# Antibody substitutions at the surface of tick janus-B

An arginine projected from a strand of the target, the tick (Ixodoidea) sex-regulated protein janus-B, and met acidic side chains from both chains of an antibody Fv. None of these antibodies was made or assayed, so all structures and binding effects are predictions.

Target sequence: MCSVTAALNNIADVNLEVGRSRYVLIKAYEKEDEDSYKYIVRGSVLAANHTEVYDKEQAALKAAGLESECVGGGYIIHLPDTKELKVYGNSQTYGKADHAKATEILKKQYPTYSSITWSNDVIV

Starting Fv, numbered sequentially along each chain: VH: EVQLVQSGAEVKKPGASVKVSCKASGYTFNVYDIHWVRQAPGQGLEWIGGIIPKYGTTKYRQKFQGRVTMTADTSTSTVYMELSSLRSEDTAVYYCARGPFNLAGVFQDFLFPVWGQGTLVTVSS VL: DVQVTQSPSSLSASVGDRVTITCRSSQSLSDGDDDDGLSWYLHKPGKAPQLLIYEADNRVSGVPDRFSGSGSGTDFTLTISSLQPEDFATYYCMQYDGESATFGQGTKVEIK

This is the structural model for those sequences.
């Protein structure tokens, strides 16, 4: 028996480095059933732009047999030592992600974190 | 509240050196860049250089290479900028500014969301 | 080093006017990718500069929504949709490329 949903369940909900990352919010979905989907968070500290972050993840998702759409970007400051995450900003190419949605995903991934917050207008 | 408080105005003669301090408070000092920007009378803003306090990494605009030194003292949360071989054209208001969060140890993004009040340095013969 | 030129050098405007300031870089700030290294600052005499916009179009927390940034590559624009009395100031764009930061020469916005 082959399960198309196994590919979707096997990809991580969050892949995020320590520090200040450019992040993208990605809708990953089954090619033959767009109603079978999830949103995932991906961030990279050394990426020069948001397109670089998404292109890498799109390639990985495609290799896993999934389709995807970048639905926005921004920045995440990730401090595991103090168990904090801050989500903010936007991407010039992909626009501002739904930071509330990204934060919801992060809270599920990091249930022991003391502070997971977002802002449309926080940077400094 | 995030604050950068600079040392007071200085009057110097040509050929001397000046050392301006910038004391930070209200945030985790050593994981944010600190940059220095100046404005000479009647002129625009000019970036001088920056430092990543945690690593001591510095980057200076080429024009100032060899004349400027930036250091950080994490125990007092203070950055210093020293400019040597002063000339009359070095008369300016000198600002320190906090850059972005930086755990990468290299300069990537140059943006200055928080500024000190400025320090007037006058170089006159 | 990259040269950054603003236009105009000065302008006169009335409260309520739409104001547009342009910034041109001598080299592309991106290789056709996003996240151009260009920011906009406001500066009033006797005060520290204030960051308004970073990476061409990211408005900083607390900056009114009448300020917007746009553009890519070599050509960038700051727009003030309806000028307010507190907006009379000198505006600077700043470009960076990972090695250095360069401010434009400034645009003084004066009351008509």
């Amino acid at each position: 028996m082959c399960s198309v949903t196994a590919a979707l369940n096997n990809i991580a909900d969050v892949n995020l480095e320590v520090g200040r990352s450019r992040y993208v919010l990605i809708k990953a979905y089954e090619k033959e059933d767009e109603d079978s989907y999830k949103y995932i968070v991906r961030g990279s500290v050394l990426a020069a732009n948001h397109t670089e972050v998404y292109d890498k993840e799109q390639a990985a998702l495609k290799a896993a047999g999934l389709e995807s759409e970048c639905v926005g970007g921004g920045y995440i400051i990730h401090l595991p030592d103090t168990k904090e995450l801050k989500v903010y900003g936007n991407s010039q190419t992909y626009g501002k992600a739904d930071h509330a949605k990204a934060t919801e995903i992060l809270k599920k991934q990091y249930p022991t974190y003391s502070s997971i917050t977002w802002s449309n207008d926080v940077i400094v | 509240e995030v604050q950068l408080v600079q040392s007071g105005a200085e009057v110097k003669k040509p050929g001397a050196s000046v050392k301006v301090s910038c004391k930070a408070s209200g945030y985790t000092f050593n994981v944010y860049d600190i940059h220095w920007v100046r404005q000479a009378p009647g002129q625009g803003l000019e970036w001088i250089g920056g430092i990543i306090p945690k690593y001591g990494t510095t980057k200076y605009r080429q024009k100032f290479q060899g004349r400027v030194t930036m250091t950080a003292d994490t125990s007092t949360s203070t950055v210093y900028m020293e400019l040597s071989s002063l000339r009359s054209e070095d008369t300016a208001v000198y600002y320190c500014a906090r850059g972005p969060f930086n755990l990468a140890g290299v300069f990537q993004d140059f943006l200055f969301p928080v500024w000190g009040q400025g320090t007037l340095v006058t170089v006159s013969s | 080093d990259v040269q950054v030129t603003q236009s105009p050098s000065s302008l006169s405007a009335s409260v309520g006017d739409r104001v547009t300031i342009t910034c041109r870089s001598s080299q592309s700030l991106s290789d056709g990718d996003d996240d151009d290294g260009l920011s906009w600052y406001l500066h009033k005499p006797g005060k520290a500069p204030q960051l308004l916009i970073y990476e061409a179009d990211n408005r900083v927390s607390g900056v009114p929504d009448r300020f917007s940034g746009s553009g890519s590559g070599t050509d960038f624009t700051l727009t003030i949709s309806s000028l307010q009395p507190e907006d009379f100031a000198t505006y600077y764009c700043m470009q960076y490329d990972g090695e250095s930061a360069t401010f434009g020469q400034g645009t003084k916005v004066e009351i008509k």

That arginine, target Arg22, formed salt bridges with heavy-chain Asp109 and light-chain Asp35 and Glu55. Nearby, CDR-H3 covered a largely nonpolar patch around target Ile77 and Leu79. The light chain took the more polar surface, with CDR-L1 against target Asn49 to Thr51 and both CDR-L1 and CDR-L2 against the target loop carrying Asn90 and Gln92. This design was the first reference, the running best against which each candidate was compared.

1. Heavy-chain p.Ala104Gly removed a CDR-H3 methyl group that grazed target Val45 and Leu46. Predicted affinity fell, and the reference stood. The candidate could not be placed reliably on the target. Glycine probably gave up a small hydrophobic contact while making the loop more flexible and costlier to order.

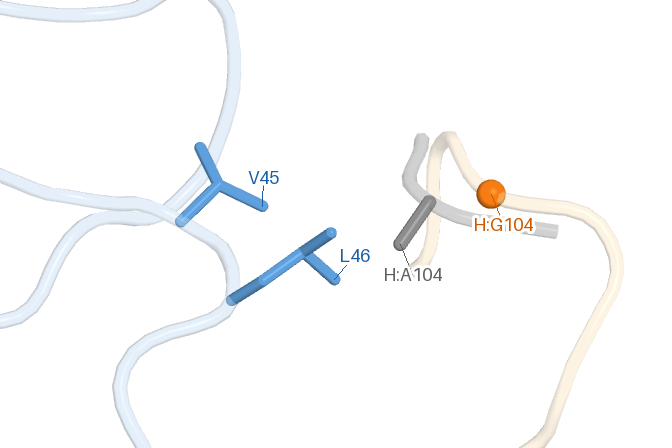
Heavy-chain p.Ala104Gly laid onto the reference pose, with the old residue gray, the new one orange, and target Val45 and Leu46 blue. Dashes in these pictures mark polar contacts in a single prediction; the discussion ignores those that don't recur across predictions.

2. Heavy-chain p.Phe101Glu put a carboxylate in place of the CDR-H3 ring that rested against target Gly19, Arg20, Ile77 and Leu79. The modelled interaction got weaker, so phenylalanine stayed. No trustworthy binding geometry emerged. Although an acid could in principle pair with Arg20, stripping water from a charge beside isoleucine and leucine was likely a poor trade for nonpolar packing.

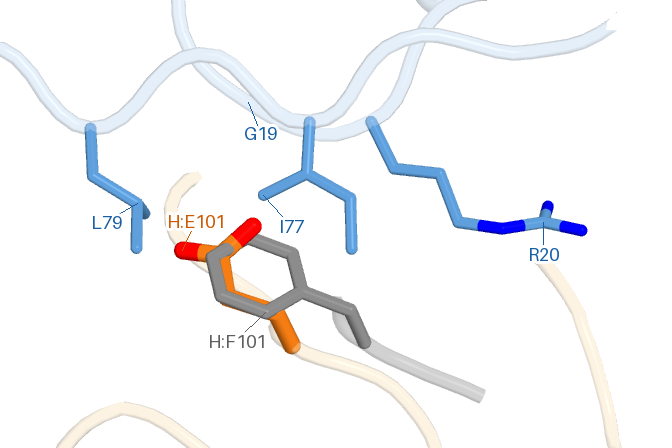
Heavy-chain p.Phe101Glu beside target Gly19, Arg20, Ile77 and Leu79.

3. In CDR-L2, light-chain p.Asp57Glu lengthened an acid that lay against target Gln92. The result was a predicted loss, and the substitution was dropped. The glutamate's contacts remained uncertain. Since the charge was unchanged, the extra methylene may have been hard to accommodate against the target loop.

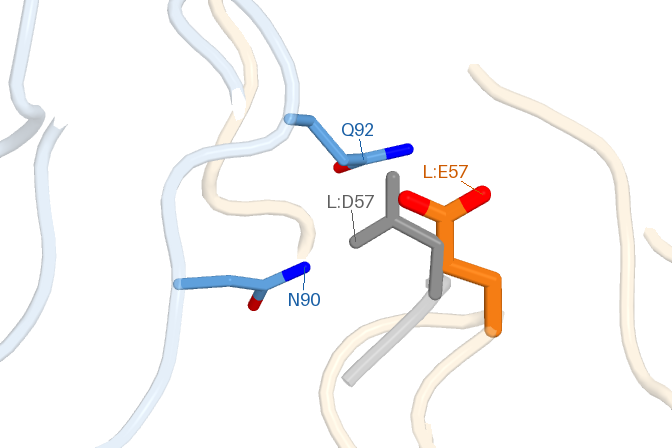
Light-chain p.Asp57Glu with target Asn90 and Gln92.

4. Next door, light-chain p.Asn58Leu replaced an amide that both touched and hydrogen-bonded to target Asn90. By the model, this candidate was less likely to bind, and it was set aside. Its placement was too doubtful to interpret. Leucine is close to asparagine in shape but has no side-chain donor or acceptor, so it plausibly left the target amide without a partner.

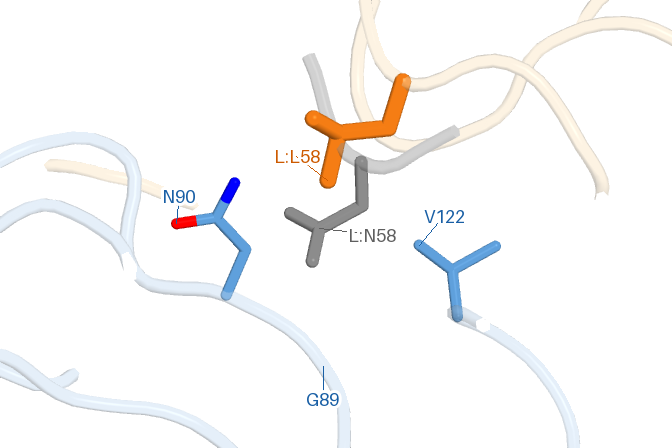
Light-chain p.Asn58Leu near target Gly89, Asn90 and Val122.

5. Light-chain p.Asp36Thr altered a CDR-L1 residue that hydrogen-bonded to target Gln92 through both backbone and side chain. Predicted affinity dropped, leaving the reference unchanged. The model did not settle on a convincing complex. A threonine hydroxyl may have been a poor stand-in for the carboxylate, and branching so near the main chain could also have disturbed the backbone bond.

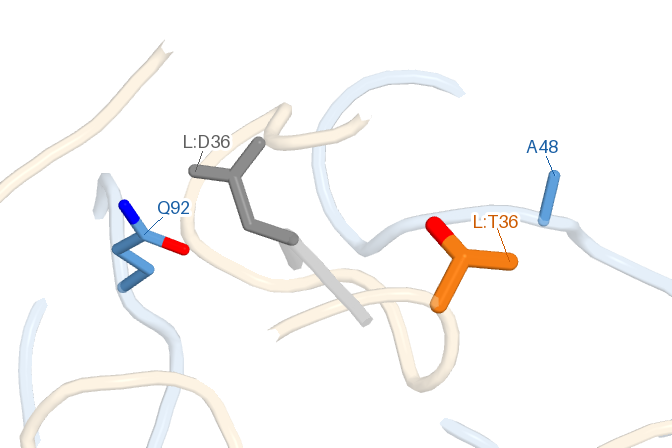
Light-chain p.Asp36Thr laid onto the reference pose, beside target Ala48 and Gln92.

6. Heavy-chain p.Phe101Trp enlarged the aromatic ring lying on target Gly19, Arg20, Ile77 and Leu79. The modelled interaction weakened, and phenylalanine was retained. There was no dependable structure to inspect, but aromatic character was evidently not enough. The broad, rigid indole was perhaps too bulky for this patch.

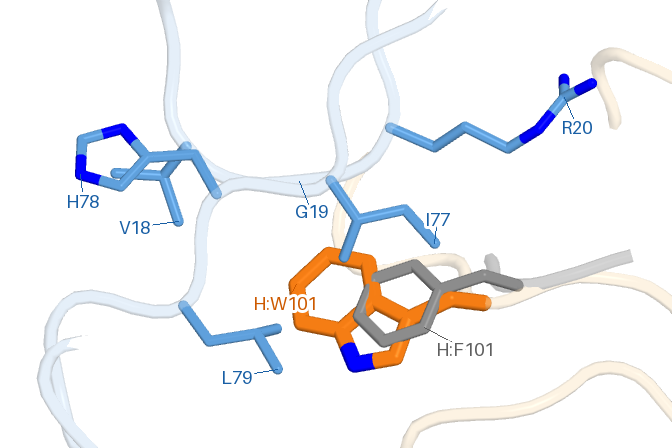
Heavy-chain p.Phe101Trp with target Val18 to Arg20 and Ile77 to Leu79.

7. Light-chain p.Asp35Gln neutralized and lengthened the CDR-L1 acid paired with target Arg22. The aspartate also lay against target Asn49 and His50, hydrogen-bonded to the backbone and side chain of His50, and reached Gln92 through its own backbone. A predicted loss followed, and the aspartate stayed. The new arrangement could not be defined. Glutamine cannot form the salt bridge, and its length probably misaligned the surrounding hydrogen bonds.

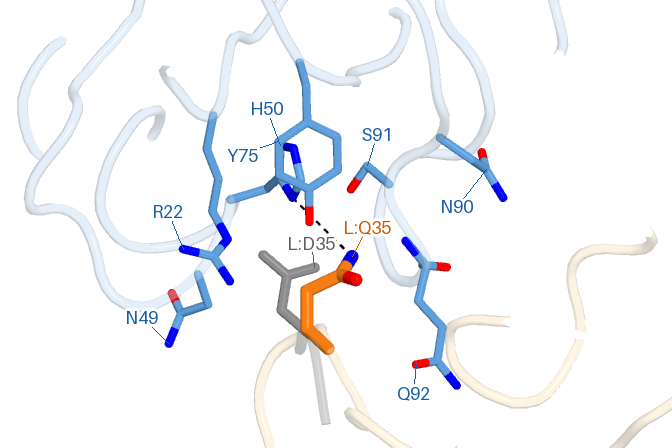
Light-chain p.Asp35Gln among target Arg22, Asn49, His50, Tyr75 and Gln92.

8. Light-chain p.Asp57Ser exchanged the acid resting on target Gln92 for a small, neutral side chain. Predicted affinity rose, and this candidate became the reference. Serine only brushed Gln92, but contacts appeared elsewhere: light-chain Tyr54 hydrogen-bonded to the backbone of target Asn90, light-chain Asp34 met target Thr51, and heavy-chain Leu111 met target Ile123. Together with the glutamate result, this suggested that less bulk, and perhaps less charge, let the neighboring surfaces settle together.

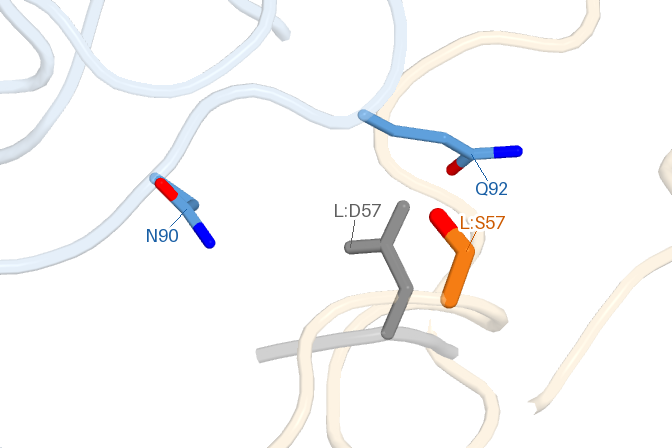
Light-chain p.Asp57Ser with target Asn90 and Gln92.

9. Heavy-chain p.Pro100Asp introduced an acid where a CDR-H3 proline leaned on target Arg20. Predicted affinity fell sharply, and proline was kept. The aspartate did maintain that contact, and even added a salt bridge to Arg20. However, heavy-chain Leu111 left target Ile123, and light-chain Asp34 lost its hydrogen bonds to the backbone of target His50 and Thr51. Proline likely held the loop in a shape that seated both chains, which one new ion pair could not make up for.

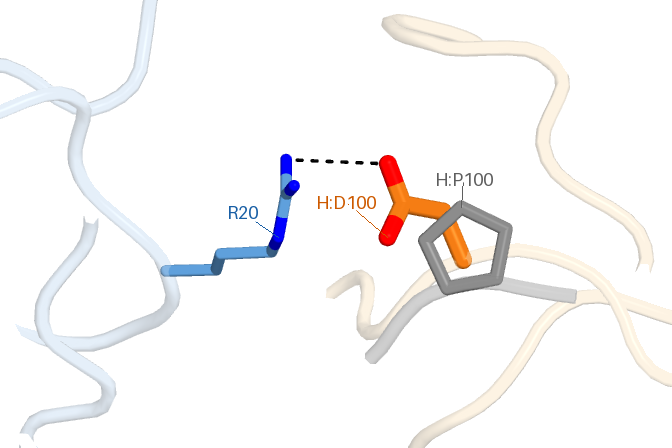
Heavy-chain p.Pro100Asp beside target Arg20.

10. Light-chain p.Asp31Gly removed a CDR-L1 side chain that had no consistent contact with the target. The modelled interaction got stronger, and the glycine joined light-chain Ser57 in the reference. Its backbone now hydrogen-bonded to target Asn49, although light-chain Asp34 lost its packing against target Thr51. Glycine may have allowed a backbone turn that aspartate resisted, or eased repulsion within a very acidic loop.

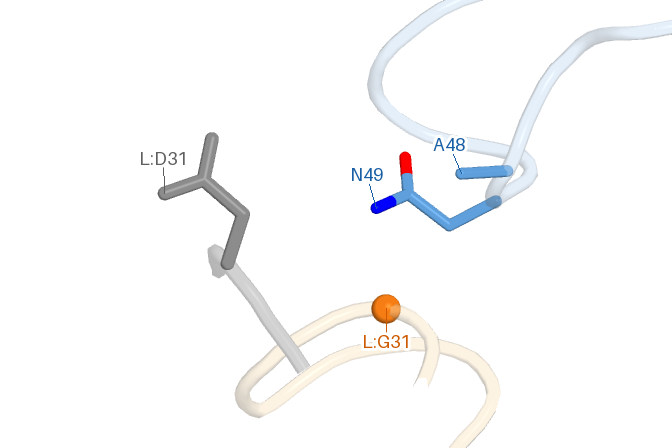
Light-chain p.Asp31Gly near target Ala48 and Asn49, with the earlier binder laid onto the new pose.

11. Heavy-chain p.Pro113Phe placed an aromatic ring late in CDR-H3, where proline just reached target Ile123. Predicted affinity was essentially unchanged, and the reference kept its proline. The phenylalanine lay against target Val122 instead, apparently trading one modest nonpolar contact on the target's C-terminal tail for another.

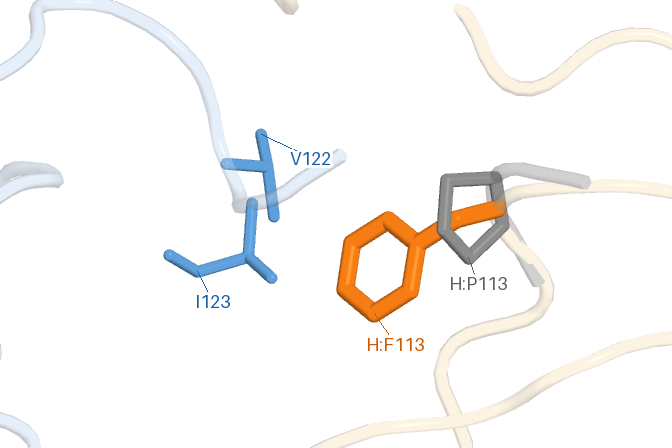
Heavy-chain p.Pro113Phe with target Val122 and Ile123.

12. Heavy-chain p.Phe101Met substituted a flexible thioether for the ring covering target Gly19, Arg20, Ile77 and Leu79. By the model, the candidate was about as likely to bind as the reference, and it was not carried forward. Methionine kept all those partners except Arg20. Heavy-chain Gln108 gained packing and a hydrogen bond to the backbone at target Leu46, while light-chain Tyr54 lost its bond to target Asn90. Given the glutamate and tryptophan results, the patch seemed to need a moderately sized hydrophobic group, aromatic or not.

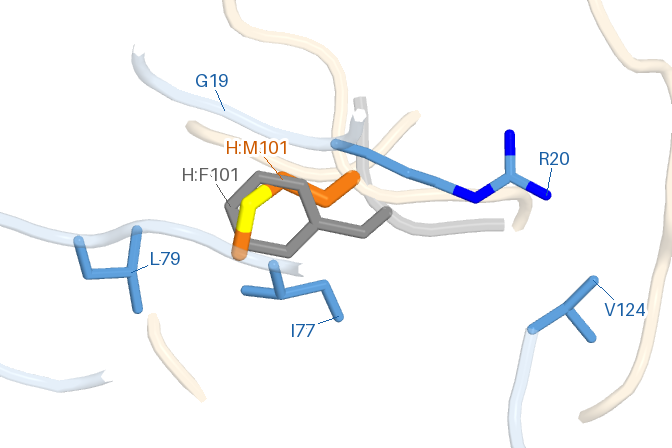
Heavy-chain p.Phe101Met among target Gly19, Arg20, Ile77, Leu79 and Val124.

13. Heavy-chain p.Ala104Val enlarged the side chain that skimmed target Val45 and Leu46. This brought a predicted gain, and valine entered the reference. It packed against Leu46, though hydrogen bonds were lost from heavy-chain Gln108 to the backbone of target Val45 and from light-chain Asp35 to the backbone of target Gln92. The progression from glycine through alanine to valine suggested that added nonpolar contact here outweighed those losses.

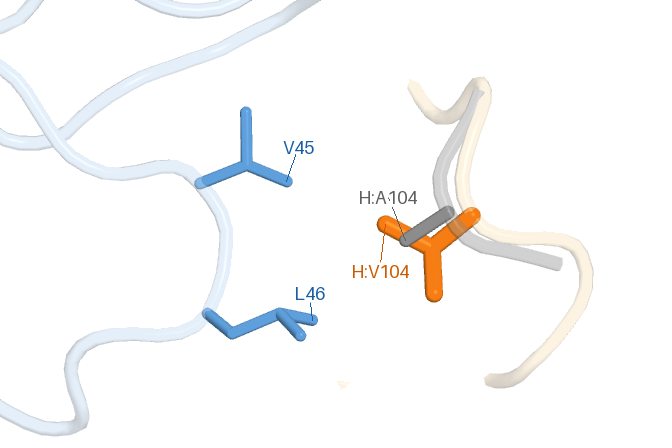
Heavy-chain p.Ala104Val beside target Val45 and Leu46.

14. Heavy-chain p.Asp109Glu added a methylene to the CDR-H3 acid that bridged target Arg20 and Arg22. The predicted loss was large, and the reference held. The model found no reliable way to seat this candidate. With charge conserved, geometry was the likely cause: the shorter aspartate presumably put its carboxylate just where both arginines could reach it.

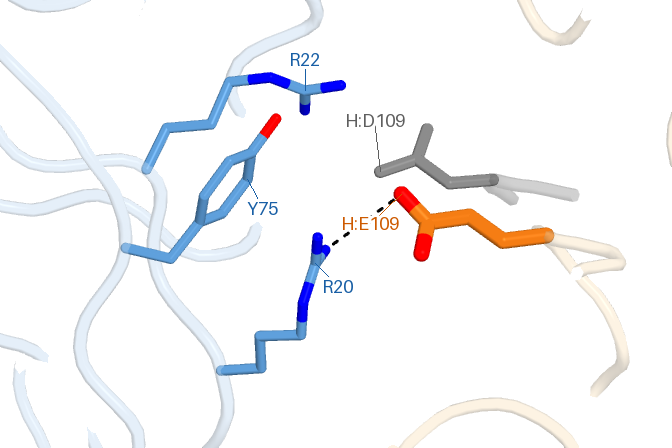
Heavy-chain p.Asp109Glu with target Arg20, Arg22 and Tyr75.

The best design overall was candidate 13, which carried heavy-chain p.Ala104Val and light-chain p.Asp31Gly + p.Asp57Ser. Its modelled interaction was far stronger than that of the starting Fv, and its interface was predicted with confidence.

Final Fv: VH: EVQLVQSGAEVKKPGASVKVSCKASGYTFNVYDIHWVRQAPGQGLEWIGGIIPKYGTTKYRQKFQGRVTMTADTSTSTVYMELSSLRSEDTAVYYCARGPFNLVGVFQDFLFPVWGQGTLVTVSS VL: DVQVTQSPSSLSASVGDRVTITCRSSQSLSGGDDDDGLSWYLHKPGKAPQLLIYEASNRVSGVPDRFSGSGSGTDFTLTISSLQPEDFATYYCMQYDGESATFGQGTKVEIK

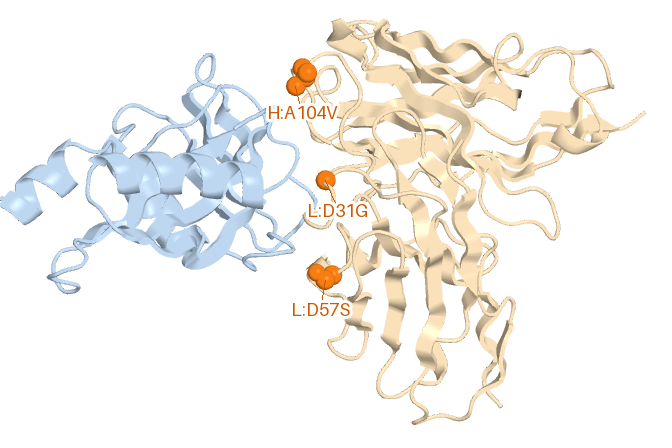
The final complex, with the target pale blue, the antibody pale orange and the side chains that differ from the start as orange spheres.

Taken together, the predictions favored a binder with precisely placed acids facing target Arg20 and Arg22. Aspartate was preferred at heavy-chain 109 and light-chain 35, supported by light-chain Glu55, which was never varied. On the polar surface, they favored hydrogen-bonding partners: light-chain Asp36 for target Gln92 and light-chain Asn58 for target Asn90. Light-chain Asp34, also unvaried, linked target His50, Thr51 and Thr93.

The nonpolar surfaces were best served in the model by phenylalanine or methionine at heavy-chain 101, over target Ile77 and Leu79, and by valine at heavy-chain 104, against target Leu46. Proline was favored at heavy-chain 100, probably for loop shape, and small neutral residues at light-chain 31 and 57, whereas a larger ring at heavy-chain 113 added nothing. The predictions argued against lengthening the interface aspartates, removing side-chain hydrogen-bond partners, putting an acid or excess bulk on the hydrophobic patch, and giving up the proline beside target Arg20 for an extra salt bridge.